The target is L-rhamnose mutarotase from Oceaniferula marina, an enzyme that interconverts the α and β forms of the sugar L-rhamnose.

The target sequence used here is: MHDKEGNPLPLVSRHMAATILKPEKEMDYRLLHQNMWQGVSETIGACKIPVFDLFLTEIDGQLIEIYYFDYVGSDLDASFKKMAADPITRRWWKLTDPCQSPLPGAPEGNNWRDCNPM

The starting design is a 94-residue minibinder: GKKKYTPEQFMKVIRVLVDIVENDPSFKGMSKEELFNIMAQVQNAARKNPPPEAGDPDYLPSTKETIKDLIKVVPLVKDKRVRRLFLKALKRAL

Predicted starting complex, target first:
Amino acid sequence: MHDKEGNPLPLVSRHMAATILKPEKEMDYRLLHQNMWQGVSETIGACKIPVFDLFLTEIDGQLIEIYYFDYVGSDLDASFKKMAADPITRRWWKLTDPCQSPLPGAPEGNNWRDCNPM
Amino acid sequence: GKKKYTPEQFMKVIRVLVDIVENDPSFKGMSKEELFNIMAQVQNAARKNPPPEAGDPDYLPSTKETIKDLIKVVPLVKDKRVRRLFLKALKRAL
Repeated sequence: MHDKEGNPLPLVSRHMAATILKPEKEMDYRLLHQNMWQGVSETIGACKIPVFDLFLTEIDGQLIEIYYFDYVGSDLDASFKKMAADPITRRWWKLTDPCQSPLPGAPEGNNWRDCNPM
Repeated sequence: GKKKYTPEQFMKVIRVLVDIVENDPSFKGMSKEELFNIMAQVQNAARKNPPPEAGDPDYLPSTKETIKDLIKVVPLVKDKRVRRLFLKALKRAL
């Protein structure tokens, strides 16, 4: 991801959050992510997110999904609003959101609990 | 030309595959990783070989129609064991 002169944009911040993956949806979710839609990936890039990764682990019998992303933009809230406005991303979230449950401490209306940087 | 599933149409394919492995006795006792691997092979074959109606927004296949489509696709999977497992299970679910 580069500026208009062709230089790599500098890393601004790193972000990580966690949610619960419903065990009855684990296989659906993993199969779906074998072929993430190109439009979703393009929107993530357009929102100044050059690296976006997902992880799955199990803690005390609970499936925990974790995302990580690098951010190279100037206004994260504006970037999230841009992402949430994309019709292909919204169709994708209609498939993925029902597979998740919010962790304790996640904000109201959000499945994802932020991980604080150290 | 070659058609592609809409995302919603393909989610039905995924749901049917998961239902098959969860309910058919042939898959009992398999590890989660083996189940994922064999379902991934079938879903990849299905994605590459969509039915002619795929991509049409009015095409909303039933479970039975999806099973019939998958029966046509499973023979294209390279792994012989996966072919046998899923053909038997899909025919039973039909």

The site on the target includes a helical stretch from Glu24 to Gln34, the loop residues Asn35 and Trp37, and another helical patch bearing Arg91, Leu95 and Cys99. It mixes greasy side chains, such as Met27, Leu31 and Leu32, with charged ones, such as Glu26, Asp28 and Arg30. The binder meets this surface with its first two helices.

All structures and binding effects described here are model predictions, not experimental findings. Each candidate adds one or more mutations to the incumbent, the best design so far, and is compared with it. Mutations are always in the binder.

The first candidate is Arg15Met, and it is computed to be favorable. In the binder's first helix, Arg15 forms a salt bridge with the target's Asp28 but also lies near the target's Lys25, another positive charge. Methionine is neutral and only grazes Asp28. Relief from the repulsion may be worth more than the lost bridge, a reminder to judge a charge by all its neighbors. Met15 enters the incumbent.

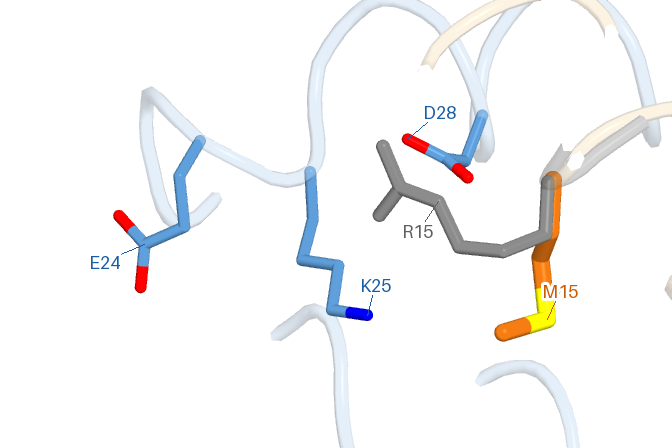
Arg15Met beside the target's Glu24, Lys25 and Asp28, with the old side chain in gray, the new one in orange and target residues in blue. Only one of the repeated predictions is pictured each time, with dashes for its possible hydrogen bonds; the text goes by what most predictions agree on, which may be fewer bonds.

With Pro7Gly + Met39Leu + Ala40Arg, the modelled interaction gets stronger. Pro7 rests against the target's Trp37 and Trp92, whereas glycine just skims Trp37, Arg91 and Leu95. On the second helix, Leu39 keeps methionine's packing against the target's Met27 and Leu31, and Arg40 lies against the target's Gln34, which alanine scarcely reached. The binder's Lys32 loses its contact with Met27. This comparison cannot apportion the credit, and all three mutations are carried forward.

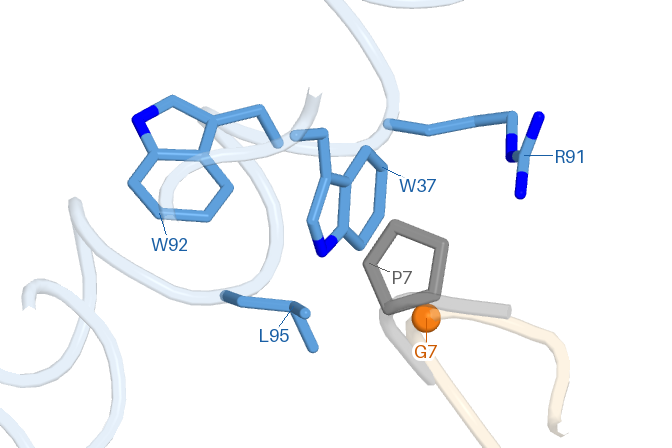
Pro7Gly with the target's Trp37, Arg91, Trp92 and Leu95.

Next comes Phe10Gln + Met11Trp + Val82Ala, and computed binding goes up. Neither position 10 nor position 82, in the fourth helix, has a steady target contact before or after. At position 11, methionine packs against the target's Leu32 and Leu95, while tryptophan's broad ring covers these and reaches Asp28 and Cys99 too. That makes Trp11 the likeliest contributor, though the three changes arrive together. This candidate becomes the incumbent.

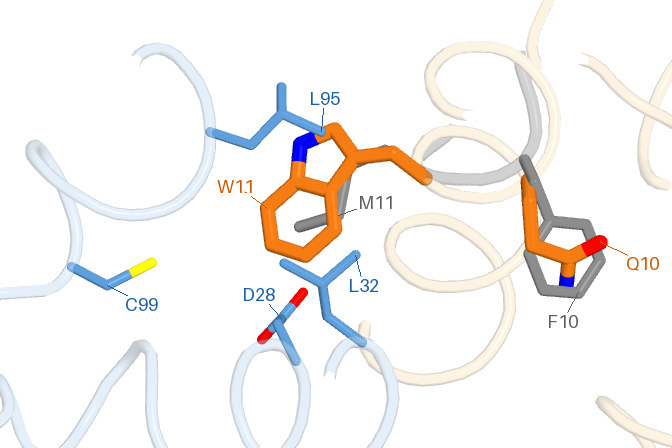
Met11Trp and Phe10Gln with the target's Asp28, Leu32, Leu95 and Cys99.

Trp11Met on its own is computed to be unfavorable. Methionine holds on to the target's Leu32 and Leu95 but gives up Asp28 and Cys99. Since Gln10 and Ala82 remain, this reversal isolates the value of the tryptophan. A large, rigid ring probably spans the two helical parts of the site better than a slender, flexible chain. The incumbent keeps Trp11.

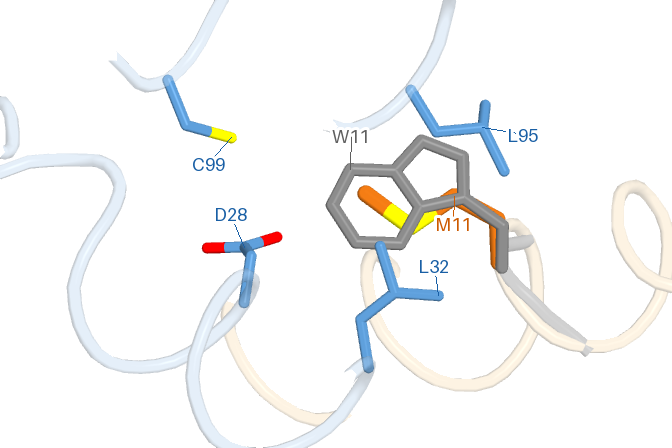
Trp11Met with the target's Asp28, Leu32, Leu95 and Cys99.

Glu22Leu leaves computed binding about the same. The binder's Glu22 just brushes the target's Glu24, and leucine finds no lasting partner. Elsewhere, the binder's Lys32 picks up the target's Met27, while its Gln43 loses both packing and a backbone hydrogen bond with the target's Leu31. These shifts may offset each other, and the mutation is not adopted.

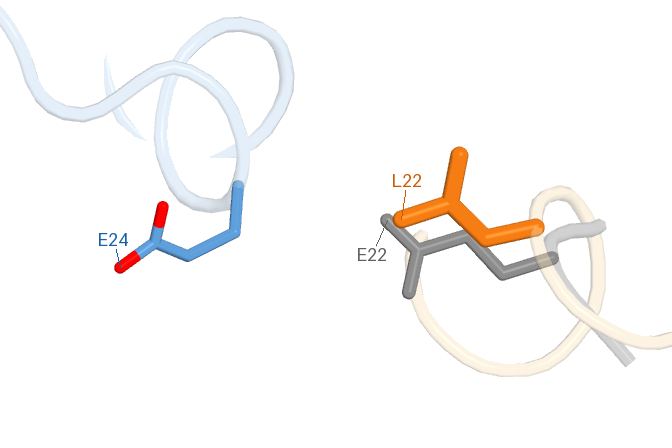
Glu22Leu near the target's Glu24.

For Gly7Pro + Trp11Met + Leu39Ala, the modelled interaction gets much weaker. Pro7 settles against the target's Trp37, but Met11 retains only Leu95, and Ala39 keeps Leu31 while losing Met27. The binder's Ile14 also comes off the target's Asp28, and its Glu22 ends up near that same negative charge. Thinning the packing on both helices at once plausibly explains the drop, although alanine's own share is unknown. The incumbent stands.

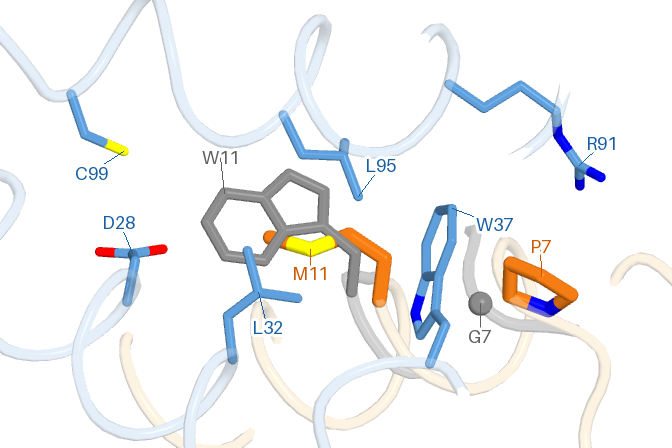
Trp11Met and Gly7Pro with the target's Asp28, Leu32, Trp37, Arg91, Leu95 and Cys99.

The combination Trp11Met + Ile38Met + Arg40Ala lowers computed binding. Met11 again lacks tryptophan's reach to the target's Asp28 and Cys99. Position 38 makes no steady target contact with either side chain, and Ala40 only skims the target's Leu31 and Gln34. The binder's Lys32 gains contact with Met27. The result resembles Trp11Met alone, so the missing ring could account for it, and the candidate is set aside.

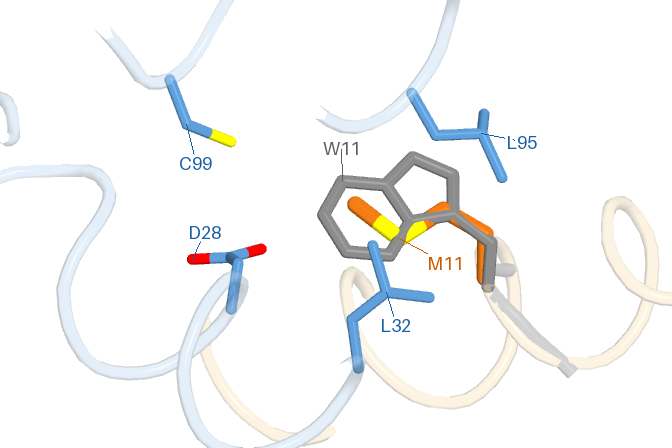
Trp11Met with the target's Asp28, Leu32, Leu95 and Cys99.

Gly7Pro + Leu39Met + Arg40Ala is computed to be unfavorable. It restores three starting residues while keeping Trp11. Pro7 packs against the target's Trp37 and Arg91, Met39 meets Met27 and Leu31 just as leucine does, and Ala40 lets go of Gln34. The binder's Lys32 again touches Met27. The incumbent's trio is thus still preferred as a set, though the contacts do not reveal which member matters.

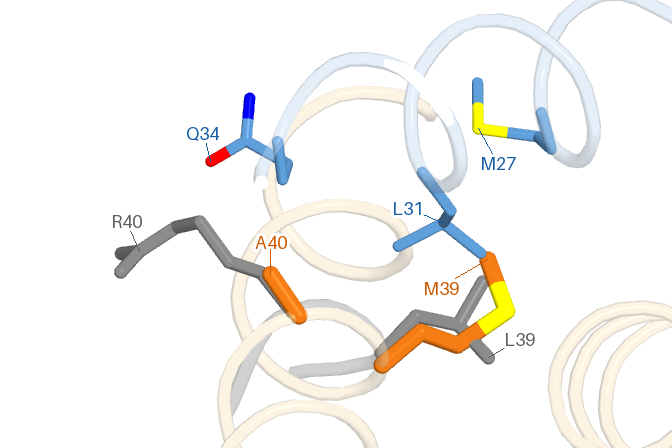
Leu39Met and Arg40Ala with the target's Met27, Leu31 and Gln34.

Under Glu8Met, the modelled interaction gets weaker. Glu8, in the first helix, forms a salt bridge with the target's Arg91. Methionine replaces this with packing against Arg91 and Leu95, and the binder's Lys32 gains Met27. The added nonpolar contact apparently cannot repay the loss of a complementary charge, so Glu8 stays.

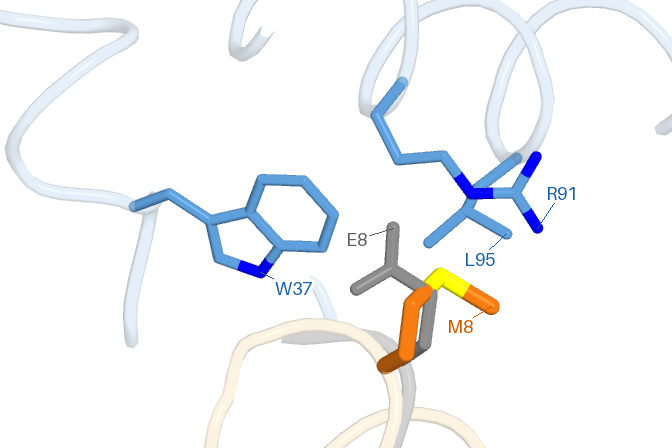
Glu8Met with the target's Trp37, Arg91 and Leu95.

Glu33Asp is computed to be roughly neutral. From the second helix, Glu33 makes a salt bridge with the target's Arg30, and aspartate, one carbon shorter, hardly reaches it. The binder's Glu22 also comes near the target's Asp28. Either this bridge contributes little, or a nearby negative charge is enough to preserve the attraction. The incumbent is unchanged.

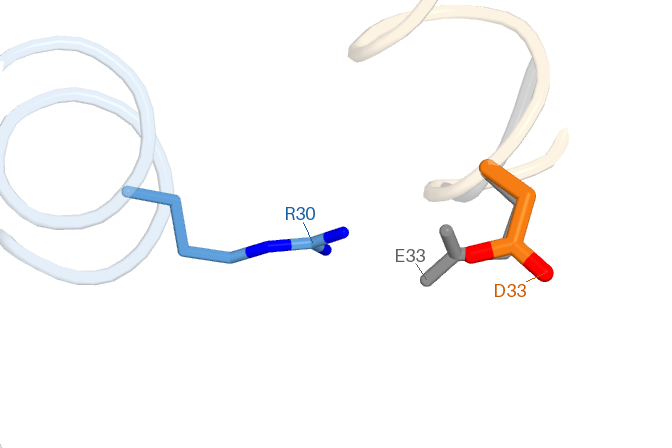
Glu33Asp beside the target's Arg30.

With Ile14Val + Phe36Tyr + Gln43Ile, computed binding goes down sharply. Ile14 lies against the target's Asp28, Leu31 and Leu32, but the smaller valine reaches only Leu31. Tyr36 keeps phenylalanine's contacts with the target's Met27, Arg30 and Leu31 and loses Gln34. Ile43 still packs against Leu31, yet its hydrocarbon side chain cannot make glutamine's hydrogen bond to that residue's backbone. Each change looks modest, but together they erode the fit around Leu31. None can be singled out, and none is kept.

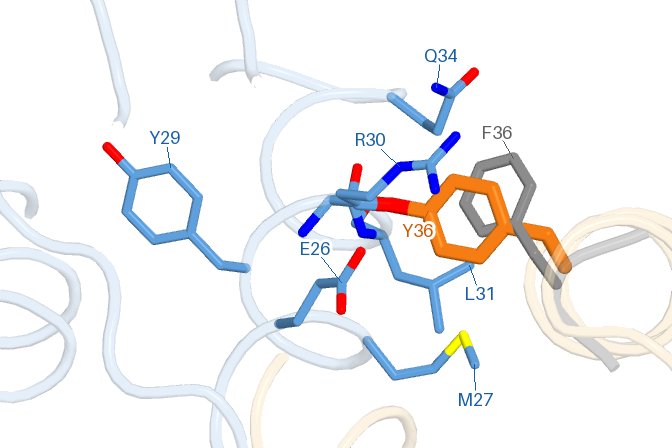
Phe36Tyr with the target's Glu26, Met27, Tyr29, Arg30, Leu31 and Gln34.

Glu8Gln + Glu33Ala + Phe36Ile is computed to be strongly unfavorable. The model cannot place this binder reliably, so its new contacts are unknown. The mutations remove the charges that pair with the target's Arg91 and Arg30, along with the aromatic ring that covers Met27, Arg30, Leu31 and Gln34. Losing these anchors together may leave too little to define an orientation. The incumbent remains.

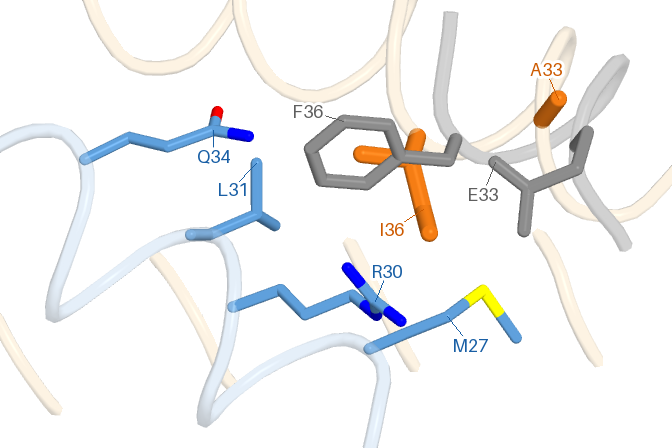
Phe36Ile and Glu33Ala with the target's Met27, Arg30, Leu31 and Gln34.

At the same positions, Glu8Arg + Glu33Leu + Phe36His makes the modelled interaction far weaker, again without a trustworthy binding arrangement. In the incumbent's geometry, Arg8 would face the like charge of the target's Arg91, and Leu33 could not pair with Arg30. Histidine would offer a smaller, more polar ring to Met27 and Leu31. These are chemical inferences about a combined change, which is not retained.

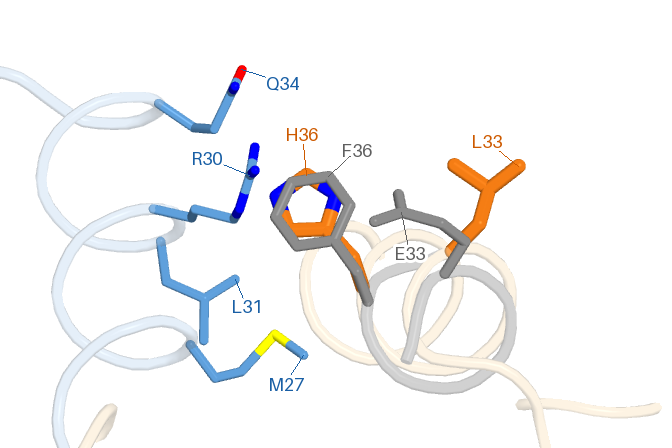
Phe36His and Glu33Leu with the target's Met27, Arg30, Leu31 and Gln34.

Arg40Ala alone has essentially no effect on computed binding. Arginine's packing against the target's Gln34 disappears, and alanine makes only a glancing contact with Leu31. A visible contact can therefore be dispensable. Arg40 stays in the incumbent, but the earlier gain from Pro7Gly + Met39Leu + Ala40Arg probably owes more to the other two mutations.

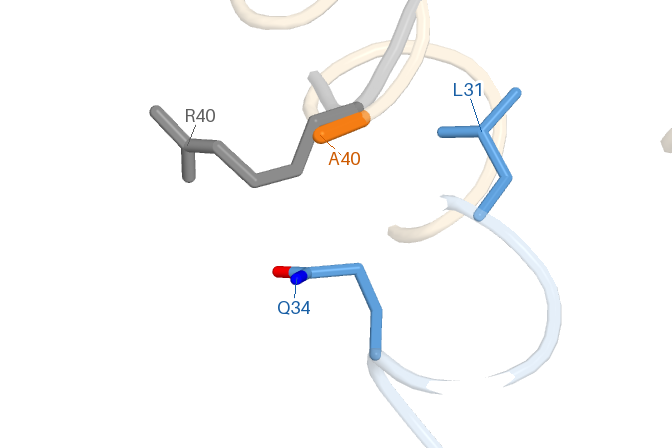
Arg40Ala with the target's Leu31 and Gln34.

Trp11Val sends computed binding steeply down. Valine touches only the target's Leu95, abandoning Asp28, Leu32 and Cys99. Elsewhere, the binder's Lys32 gains Met27 and its Glu33 comes near the target's similarly charged Glu26. The predicted order at position 11 is tryptophan, then methionine, then valine, which tracks how much of the patch each covers. Being hydrophobic is apparently not enough without the size, and Trp11 is retained.

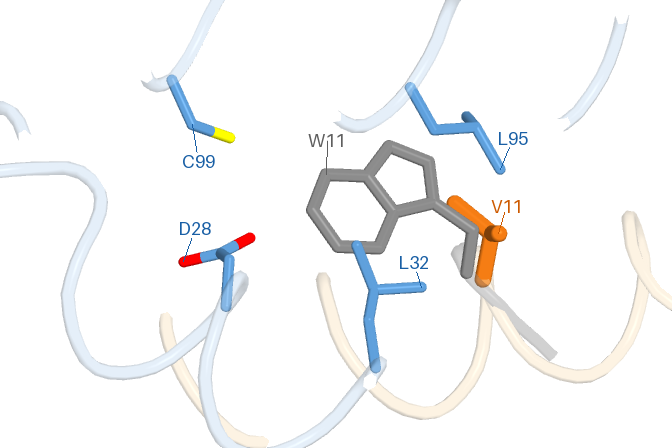
Trp11Val with the target's Asp28, Leu32, Leu95 and Cys99.

For Gly7Phe + Glu8Tyr + Asn44Ile, the computed effect is highly unfavorable. Phe7 gains packing against the target's Trp37, Ile88 and Arg91. However, Tyr8 loses the Arg91 salt bridge without finding another partner, and Ile44 loses asparagine's faint contact with the target's Asn35. The missing bridge is a likely contributor, given Glu8Met, and bulk at position 7 may add to the cost. The candidate is dropped.

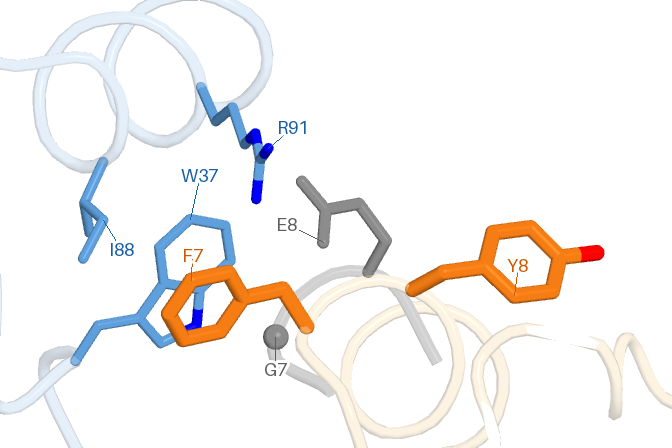
Gly7Phe and Glu8Tyr with the target's Trp37, Ile88 and Arg91.

The modelled interaction gets much weaker with Gly7Pro + Trp11Met + Asn44Asp. Pro7 leans on the target's Trp37, Met11 is confined to Leu32 and Leu95, and Asp44 has no steady contact where asparagine brushed Asn35. The drop exceeds that of Trp11Met alone, suggesting a further cost from the proline, the aspartate or both. The incumbent holds.

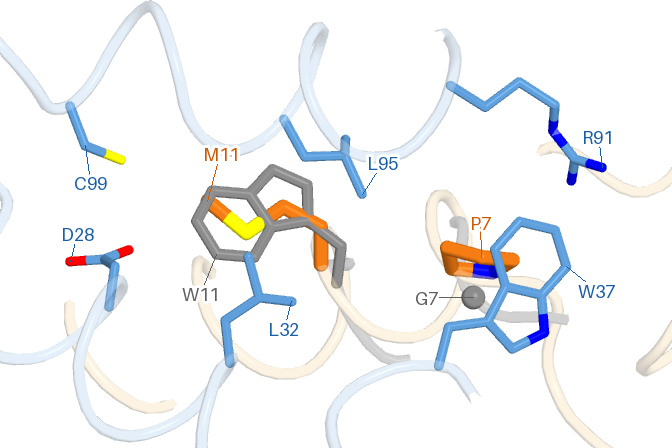
Trp11Met and Gly7Pro with the target's Asp28, Leu32, Trp37, Arg91, Leu95 and Cys99.

Taken by itself, Gly7Pro is computed to be unfavorable. Proline packs against the target's Trp37, whereas glycine only lightly meets Trp37, Arg91 and Leu95, so the contacts offer no simple explanation. Perhaps having no side chain here lets the first helix sit better against the target. Whatever the cause, this comparison isolates a predicted benefit of Gly7, which stays.

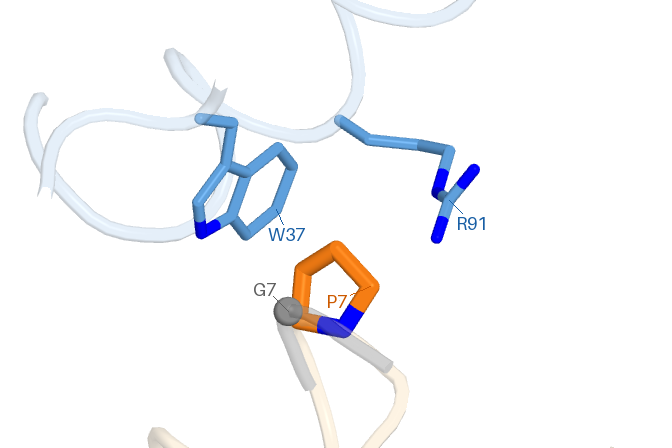
Gly7Pro with the target's Trp37 and Arg91.

With Val18Met, computed binding goes down. Both side chains pack against the target's Met27 and Asp28 from the first helix, so the longer one gains no new partner. The binder's Glu22 also ends up near the like charge of Asp28. That repulsion is unlikely to be the whole cause, since it also appears with the roughly neutral Glu33Asp. Compact valine may simply fit better, and it is kept.

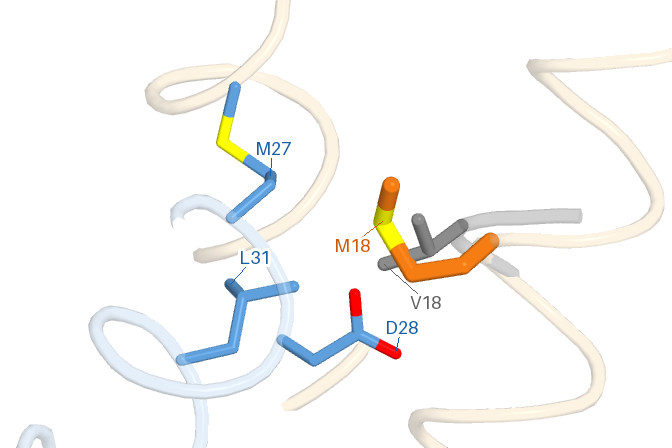
Val18Met with the target's Met27, Asp28 and Leu31.

The best design overall is the incumbent established by the third candidate. It carries Pro7Gly + Phe10Gln + Met11Trp + Arg15Met + Met39Leu + Ala40Arg + Val82Ala. Its predicted binding is far stronger than that of the start, and its interface is modelled with confidence.

Its sequence is: GKKKYTGEQQWKVIMVLVDIVENDPSFKGMSKEELFNILRQVQNAARKNPPPEAGDPDYLPSTKETIKDLIKVVPLVKDKRARRLFLKALKRAL

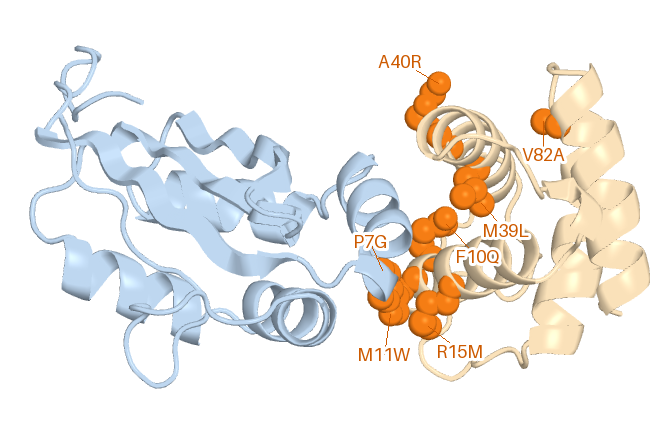
The whole final complex, with the target in pale blue, the binder in pale orange and side chains that differ from the start as orange spheres.

On the binder's first helix, the predictions favor a large aromatic side chain at position 11, spanning the target's Asp28, Leu32, Leu95 and Cys99, and a negative charge at position 8 to meet Arg91. They also prefer glycine to proline at 7, neutral methionine to arginine at 15 near the target's Lys25, and valine to methionine at 18. Each of these preferences rests on a single mutation.

Around the target's Met27 and Leu31, the favored design supplies hydrophobic packing from Ile14, Phe36 and Leu39, with Gln43 hydrogen bonding to the Leu31 backbone. These positions were changed only in groups, so their individual importance is less certain. At the edges, the binder's Lys32 and Glu33 pair with the target's Glu26 and Arg30, and its Arg47 hydrogen bonds to Asn35, though positions 32 and 47 were never varied. The binder tolerates leucine at 22, aspartate at 33 and alanine at 40. The predictions argue against shrinking Trp11, trading away the charge of Glu8, thinning the packing around Leu31 at several positions at once, and assuming that extra contact alone will improve a design.